# Nanobody substitutions against a DUF427 domain-containing protein from Aurantimonadaceae

Target sequence: MSLPSDLTFKTEAQSEPVIIRRHDAVIAATKAAVLVHAGEVPVYYVPRADVYEEHLVETEAGPAPIGTGRARFWSVTASGGGVEKAVWMLEDPTGDLESLTGHFGFDPDPFNITVG

Starting nanobody, numbered sequentially along the chain: QVQLVESGGGPVEAGGSLRLSCAASGRISDNLKMAWFRQAPGKEREFLSVLYRNSGFTSIADSVKGRFTMSRDPAKITVYLQMNGLKPEDTAVYYCAAIRVPILFGYDSESAWDDWGQGTQVTVSS

The two are predicted to dock like this:
């Protein structure tokens, strides 16, 4: 298991509306997204209140996809095709990531994400 | 439990080109990430590139930027490594790797990856 390095991460408030879909299902809709830059891969984080959790099933916790800690993970169960562990919440974010407390992070690959 | 088979290696003269292929099968998902590594004799595995299969996002190591390009076949679960301007220092076994969970950084470590191919030998003569 690789431990993530303690890199400086840039967070950026996204003031435009963000909608995250898995196929036709809306998984999140927010005006308060946070964009996190981890190297070249941008990642959206969404406040928990703006996520439609009926599409999510919590699964095994594990190493955080970003930072050095652990994360809780959710799989997406929306019709048209599920995807494993594509959504997470950092358990104890520190440093540059502290503002992500209570936010779901979204793997940028399996979702359709629209801004604006 | 993604099975990976590399091909396309072989001998090549310095300055030449090769295209490596990695065919994936088994438990495939939309969040599959794939990478190329290489290992020269007596060295640790070196990260070369990563690709996110669904979005097509790629990143390439600075040491090979401008010479190597990773790509995918959107019709198949196959990724490629196009290698141009080959040098004797590129002689190595080239490995394909895969993982089906988020990997946002730290992907340059071999321990971050779940599934590996058997490797394909590239030998660059001077």

All structures and effects on binding described here were predicted by computation, not measured.

## CDR3 positions 102 and 105

Round 1 tested P102M in the binder's CDR3, where the proline rested against target Pro65, Lys85, Trp88 and Asp107. As far as predicted binding went, P102M was roughly neutral, and the starting design was retained. Methionine exchanged the Lys85 contact for one with target Pro108, while binder Leu104 shifted among its neighbours and binder Ser59 lost a hydrogen bond to target Glu40. Gains and losses probably cancelled.

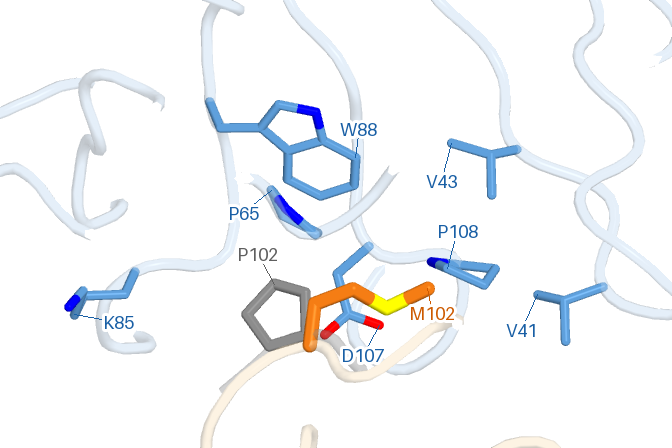
P102M with target Pro65, Lys85, Trp88, Asp107 and Pro108, showing the old side chain in gray, the new one in orange and target residues in blue. Throughout, dashed lines are the polar contacts of just the one model drawn; the text counts only contacts that most of the models share.

Round 2 introduced F105Y, replacing a ring that lay against target Leu7, Phe9, Pro65, Ile66 and Gly67. Predicted binding was essentially unchanged, so Phe105 stayed. Tyrosine traded Pro65 for target Ala38 and hydrogen-bonded to the Gly67 backbone. The site appeared to accept either ring, with the new bond perhaps only repaying the cost of removing water from the hydroxyl.

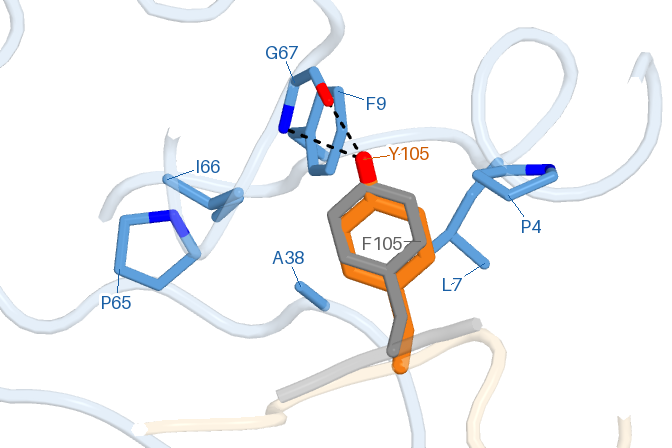
F105Y with target Leu7, Phe9, Ala38, Pro65, Ile66 and Gly67.

## Positions across the three CDRs

Round 3 combined R27L+Y52D+P102Q. Binder Arg27 had formed a salt bridge with target Glu84, Tyr52 had touched target Val41, Pro108 and Asp109, and Pro102 had sat as in round 1. The resulting nanobody was predicted to bind far more loosely than the best design so far and was discarded. No reliable binding arrangement emerged. Removing a salt bridge, placing an acid near Asp109 and making a nonpolar contact polar could each have contributed.

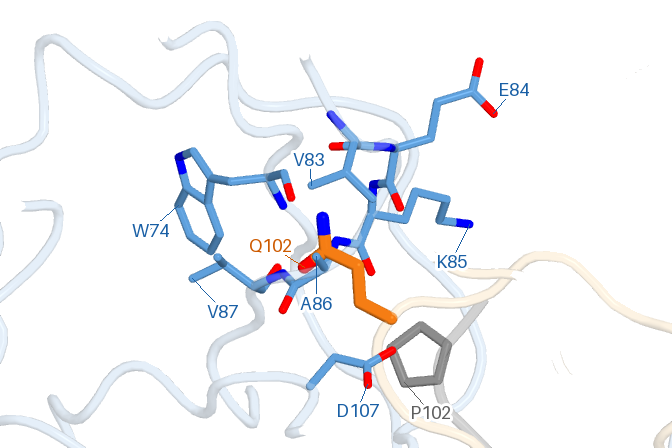
P102Q, overlaid on the earlier design's pose, with target Glu84, Lys85, Ala86, Val87 and Asp107.

Round 4 tested N31Y+Y52W+S55R. Binder Asn31 had touched target Val83 and Pro110 and hydrogen-bonded to the Glu84 backbone, Tyr52 had contacted target Val41, Pro108 and Asp109, and Ser55 had bonded to Asp109 through both backbone and side chain. Next to the best design so far, this variant was predicted to bind worse and was dropped. Tyr31 and Trp52 preserved the old contacts, while Arg55 gave up the side-chain bond to Asp109 and reached the backbone of target Pro108 and Phe111. Binder Arg53 also lost its bond to Asp109, suggesting that the added bulk disturbed CDR2, although no substitution was isolated.

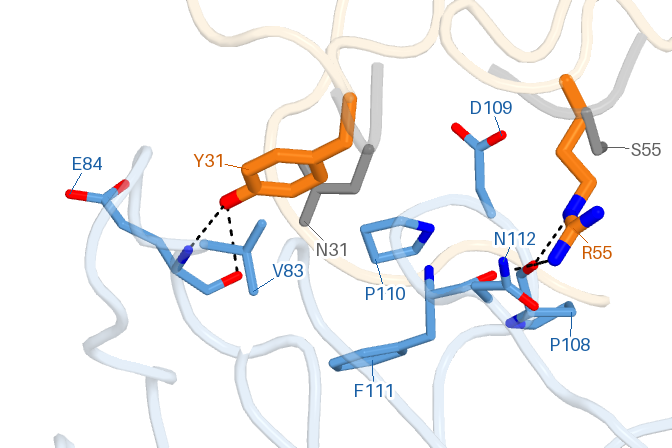
N31Y and S55R with target Val83, Glu84, Pro108, Asp109, Pro110 and Phe111.

Round 5 examined V101Q, at a CDR3 valine that touched only target Lys85. Swapping in glutamine left a stronger predicted binder, which became the best design so far. Gln101 kept the contact and added a hydrogen bond to Lys85. Its amide likely suited the lysine's charged tip, which valine could not bond to.

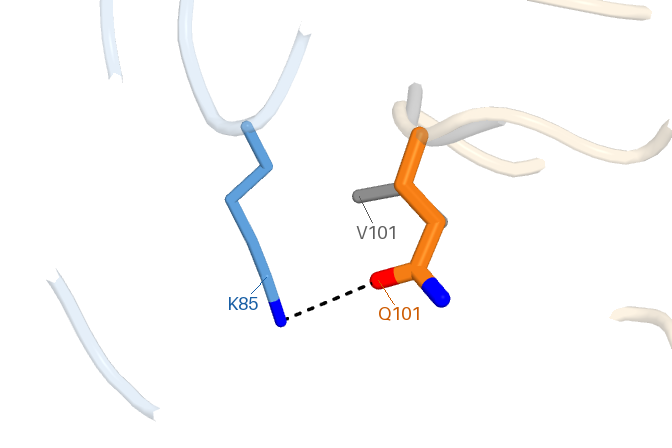
V101Q with target Lys85.

Round 6 tested F57Y in CDR2, where the phenylalanine lay against target Glu40 and Val41. For predicted binding, the substitution was about neutral and was not kept. Tyrosine touched the same residues without forming a hydrogen bond, and CDR3 contacts shifted a little. The hydroxyl apparently added little in this setting.

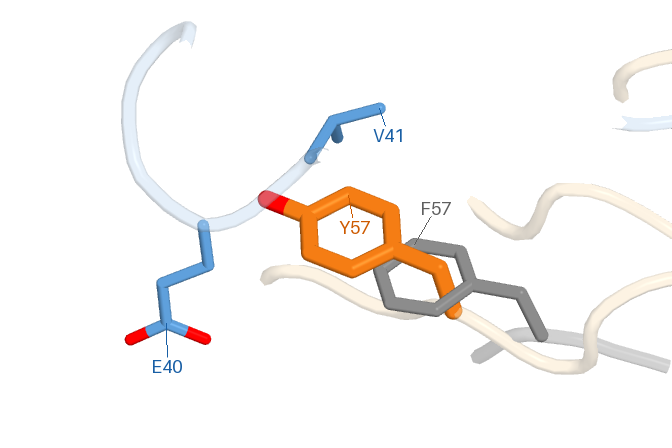
F57Y with target Glu40 and Val41.

Round 7 introduced L104K, replacing a CDR3 leucine nestled among target Val43, Pro65, Trp88 and Pro108. Predicted binding was greatly weakened relative to the best design so far, and leucine was retained. The variant could not be placed on the target with confidence. This hydrophobic pocket probably offered nothing to compensate for burying a charge.

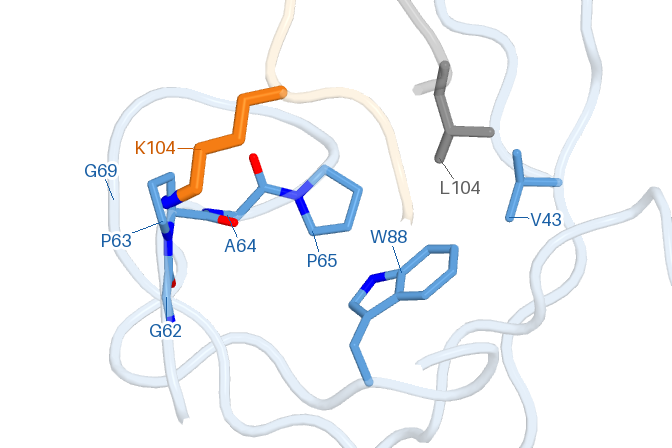
L104K, overlaid on the earlier design's pose, with target Val43, Pro63, Ala64, Pro65 and Trp88.

Round 8 combined N31L+N54Y+F57Y. Binder Asn31 had engaged target Val83, Glu84 and Pro110, Asn54 had touched and hydrogen-bonded to target Asp109, and Phe57 had contacted target Glu40 and Val41. The product was modelled as a looser binder than the best design so far and was set aside. Leu31 made no persistent contact, Tyr54 took over its former partners, and Tyr57 only grazed Glu40. The nanobody shifted, and binder Arg27, Asp30 and Lys33 lost their salt bridges to target Glu84, Arg22 and Asp107, respectively. These losses plausibly explained the decline. Since F57Y alone had been neutral, the other substitutions were the likelier causes.

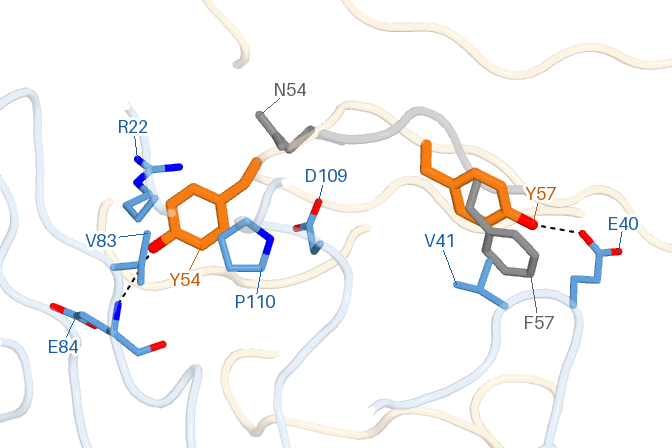
N54Y and F57Y with target Arg22, Glu40, Val41, Val83, Glu84, Asp109 and Pro110.

Round 9 examined D108W, at a binder CDR3 aspartate that touched target Met1. Compared with the best design so far, the variant was predicted to bind about equally well and was not adopted. Tryptophan lay against target Leu3 and Pro4, while binder Phe105 lost contact with Pro4. The ring may simply have redistributed contacts along a possibly mobile N terminus.

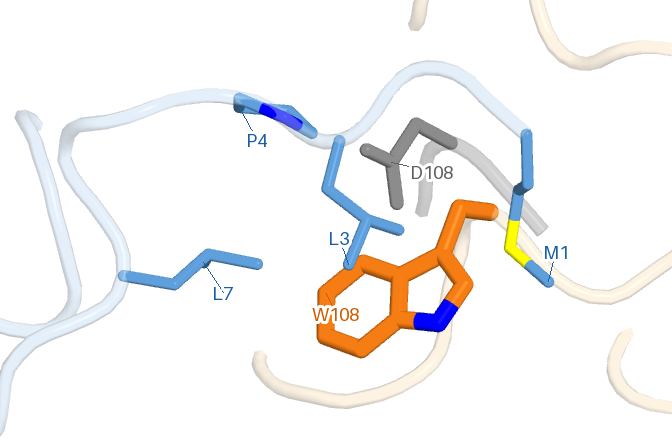
D108W with target Met1, Leu3, Pro4 and Leu7.

Round 10 tested R27P+N54Y+L104M. Binder Arg27 had paired with target Glu84, Asn54 had bonded to target Asp109, and Leu104 had occupied the hydrophobic pocket. These substitutions left a weaker predicted binder and were rejected. Pro27 had no lasting contact and Met104 touched only target Pro65, although Tyr54 extended along target Asp109 to Asn112. The lost salt bridge and poorly filled pocket may have outweighed that gain, but their effects could not be separated.

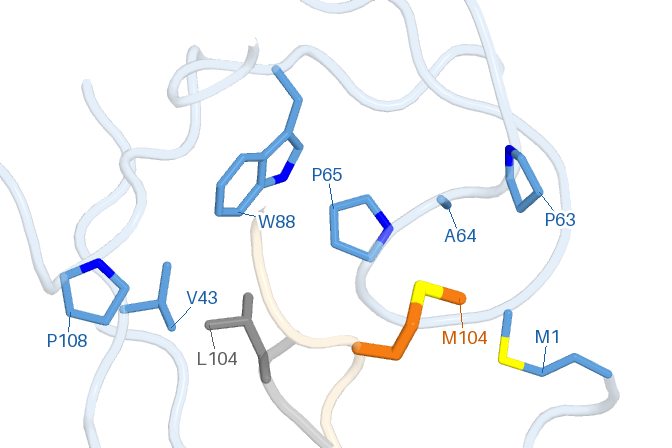
L104M with target Val43, Pro65, Trp88 and Pro108.

## CDR2 and the adjoining pocket

Round 11 combined Y52W+N54K+F57Y. In the best design so far, binder Tyr52 touched target Val41 and Asp109, Asn54 bonded to Asp109, and Phe57 touched target Glu40 and Val41. For predicted binding, the combination was strongly beneficial, and all three substitutions were carried forward. Trp52 kept the same partners, while Tyr57 left Glu40 to lie against target Val41, Pro42 and Pro108. Lys54 retained a backbone bond to Asp109 but approached the like charge of target Arg22. The two rings may have fitted better together around Val41, although Y52W had also appeared in the weaker round 4 variant and F57Y alone had been neutral.

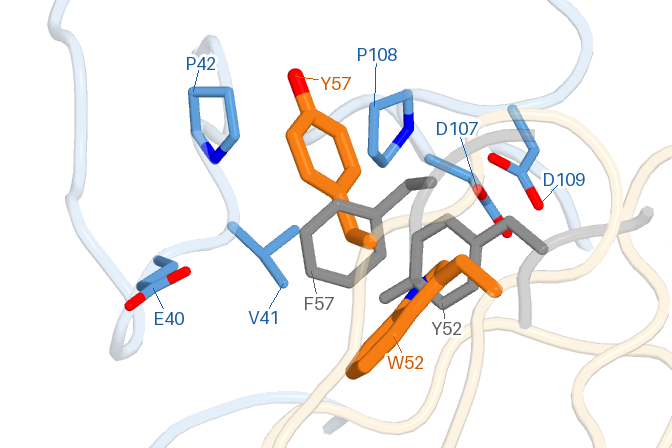
Y52W and F57Y with target Glu40, Val41, Pro42, Pro108 and Asp109.

Round 12 introduced L104F. The binder's leucine now contacted target Ala38, Val41, Val43, Pro65 and Trp88, with a hydrogen bond between its backbone and that of Pro65. Predicted binding improved, making this the best design so far. Phenylalanine preserved these interactions and also reached target Ile66 and Pro108. A broad, rigid ring probably filled the pocket more completely than leucine or flexible methionine, without lysine's charge.

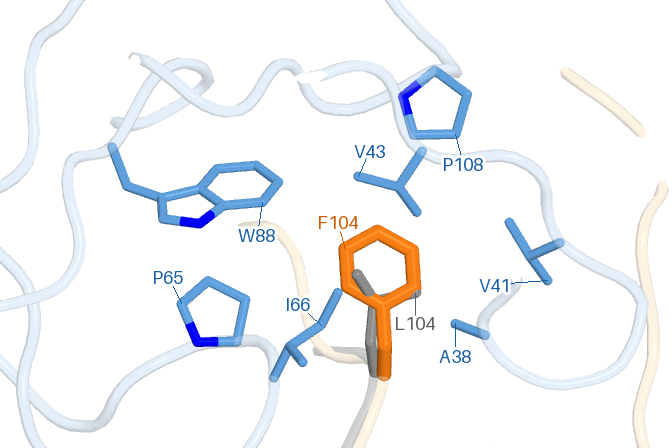
L104F with target Ala38, Val41, Val43, Pro65, Ile66, Trp88 and Pro108.

Round 13 tested W52K, at a binder tryptophan that by then rested only on target Val41. The resulting nanobody was expected to bind far more loosely, so tryptophan stayed. Lysine made only marginal contact with target Asp109, binder Tyr57 lost Val41, and binder Arg53 lost its bond to Asp109. The ring at 52 thus seemed both to cover Val41 and to support neighbouring CDR2 contacts.

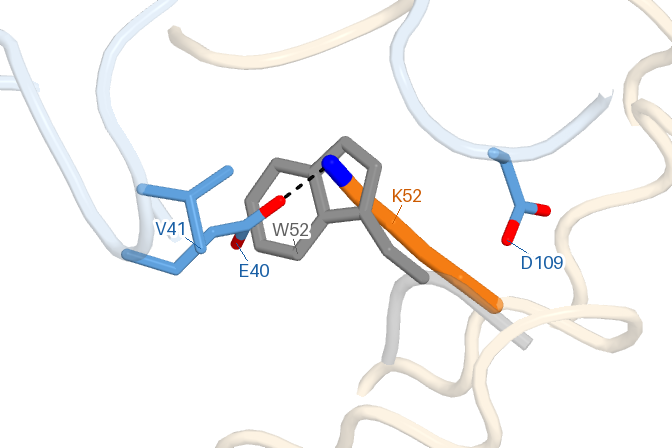
W52K with target Glu40, Val41 and Asp109.

Round 14 examined the reversion K54N. The binder's lysine had touched target Asp109 and bonded to it through its own backbone. Next to the best design so far, the variant was predicted to bind about equally well, and Lys54 remained. Asparagine also touched Asp109 and bonded to that residue's backbone. This suggested that the round 11 gain owed more to the aromatic substitutions than to lysine.

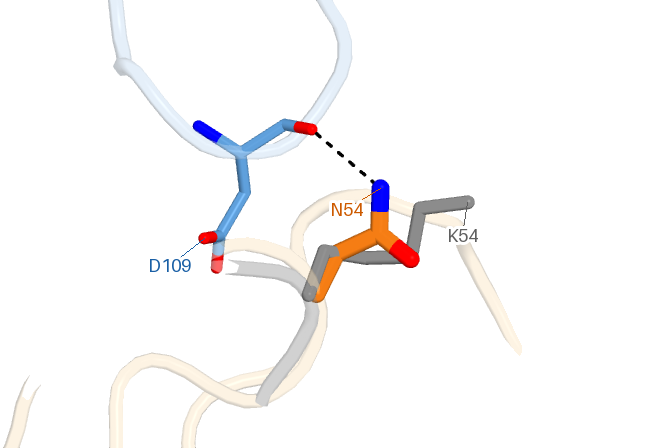
K54N with target Asp109.

Round 15 introduced R53D, where the binder's arginine contacted the target only through a backbone hydrogen bond to Asp109. Swapping in aspartate left a weaker predicted binder, and arginine was kept. The bond survived, so the contacts did not explain the decline. Repulsion from the acidic Asp109 was one possible cause.

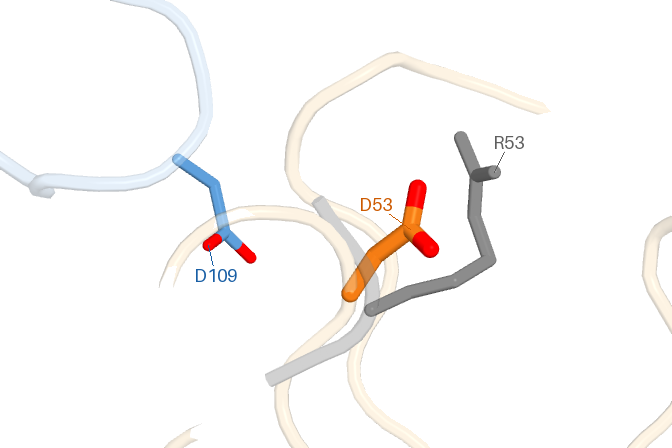
R53D with target Asp109.

## The complete interface

The best design overall came from round 12 and carried Y52W+N54K+F57Y+V101Q+L104F. It was predicted to bind far better than the starting nanobody, with a confidently modelled interface.

Final sequence: QVQLVESGGGPVEAGGSLRLSCAASGRISDNLKMAWFRQAPGKEREFLSVLWRKSGYTSIADSVKGRFTMSRDPAKITVYLQMNGLKPEDTAVYYCAAIRQPIFFGYDSESAWDDWGQGTQVTVSS

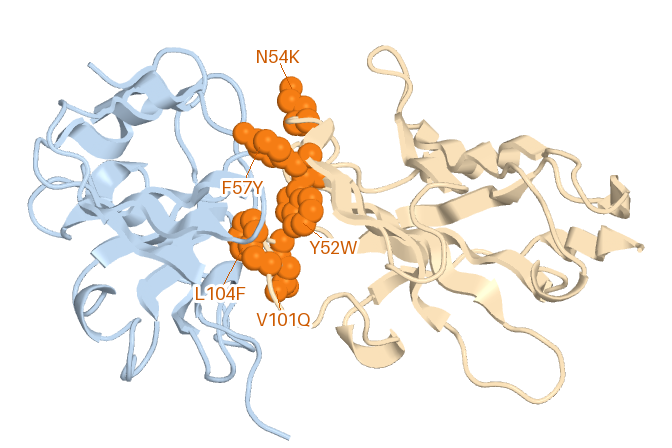
The final complex, with the target in pale blue, the binder in pale orange and side chains that differ from the start as orange spheres.

The predictions favored a hydrophobic core with phenylalanine at binder position 104, filling the pocket lined by target Val43, Pro65 and Trp88, and either phenylalanine or tyrosine at 105. They also favored aromatic residues at binder 52 and 57 over target Val41, best as the Trp52 and Tyr57 pair, and a hydrogen-bonding glutamine at 101 beside target Lys85.

Around this core, the preferred models kept binder Arg27, Asp30, Lys33 and Arg100 in salt bridges, Asn31 bonded to the target Glu84 backbone, and binder residues 53 to 55 bonded to target Asp109. Position 54 accepted lysine or asparagine, while methionine at 102 and tryptophan at 108 offered no clear advantage. The predictions disfavored lysine at 52 or 104 and aspartate at 53. Less certainly, because these were tested only in combinations, they argued against replacing Arg27 or Asn31, or introducing tyrosine at 54 or arginine at 55.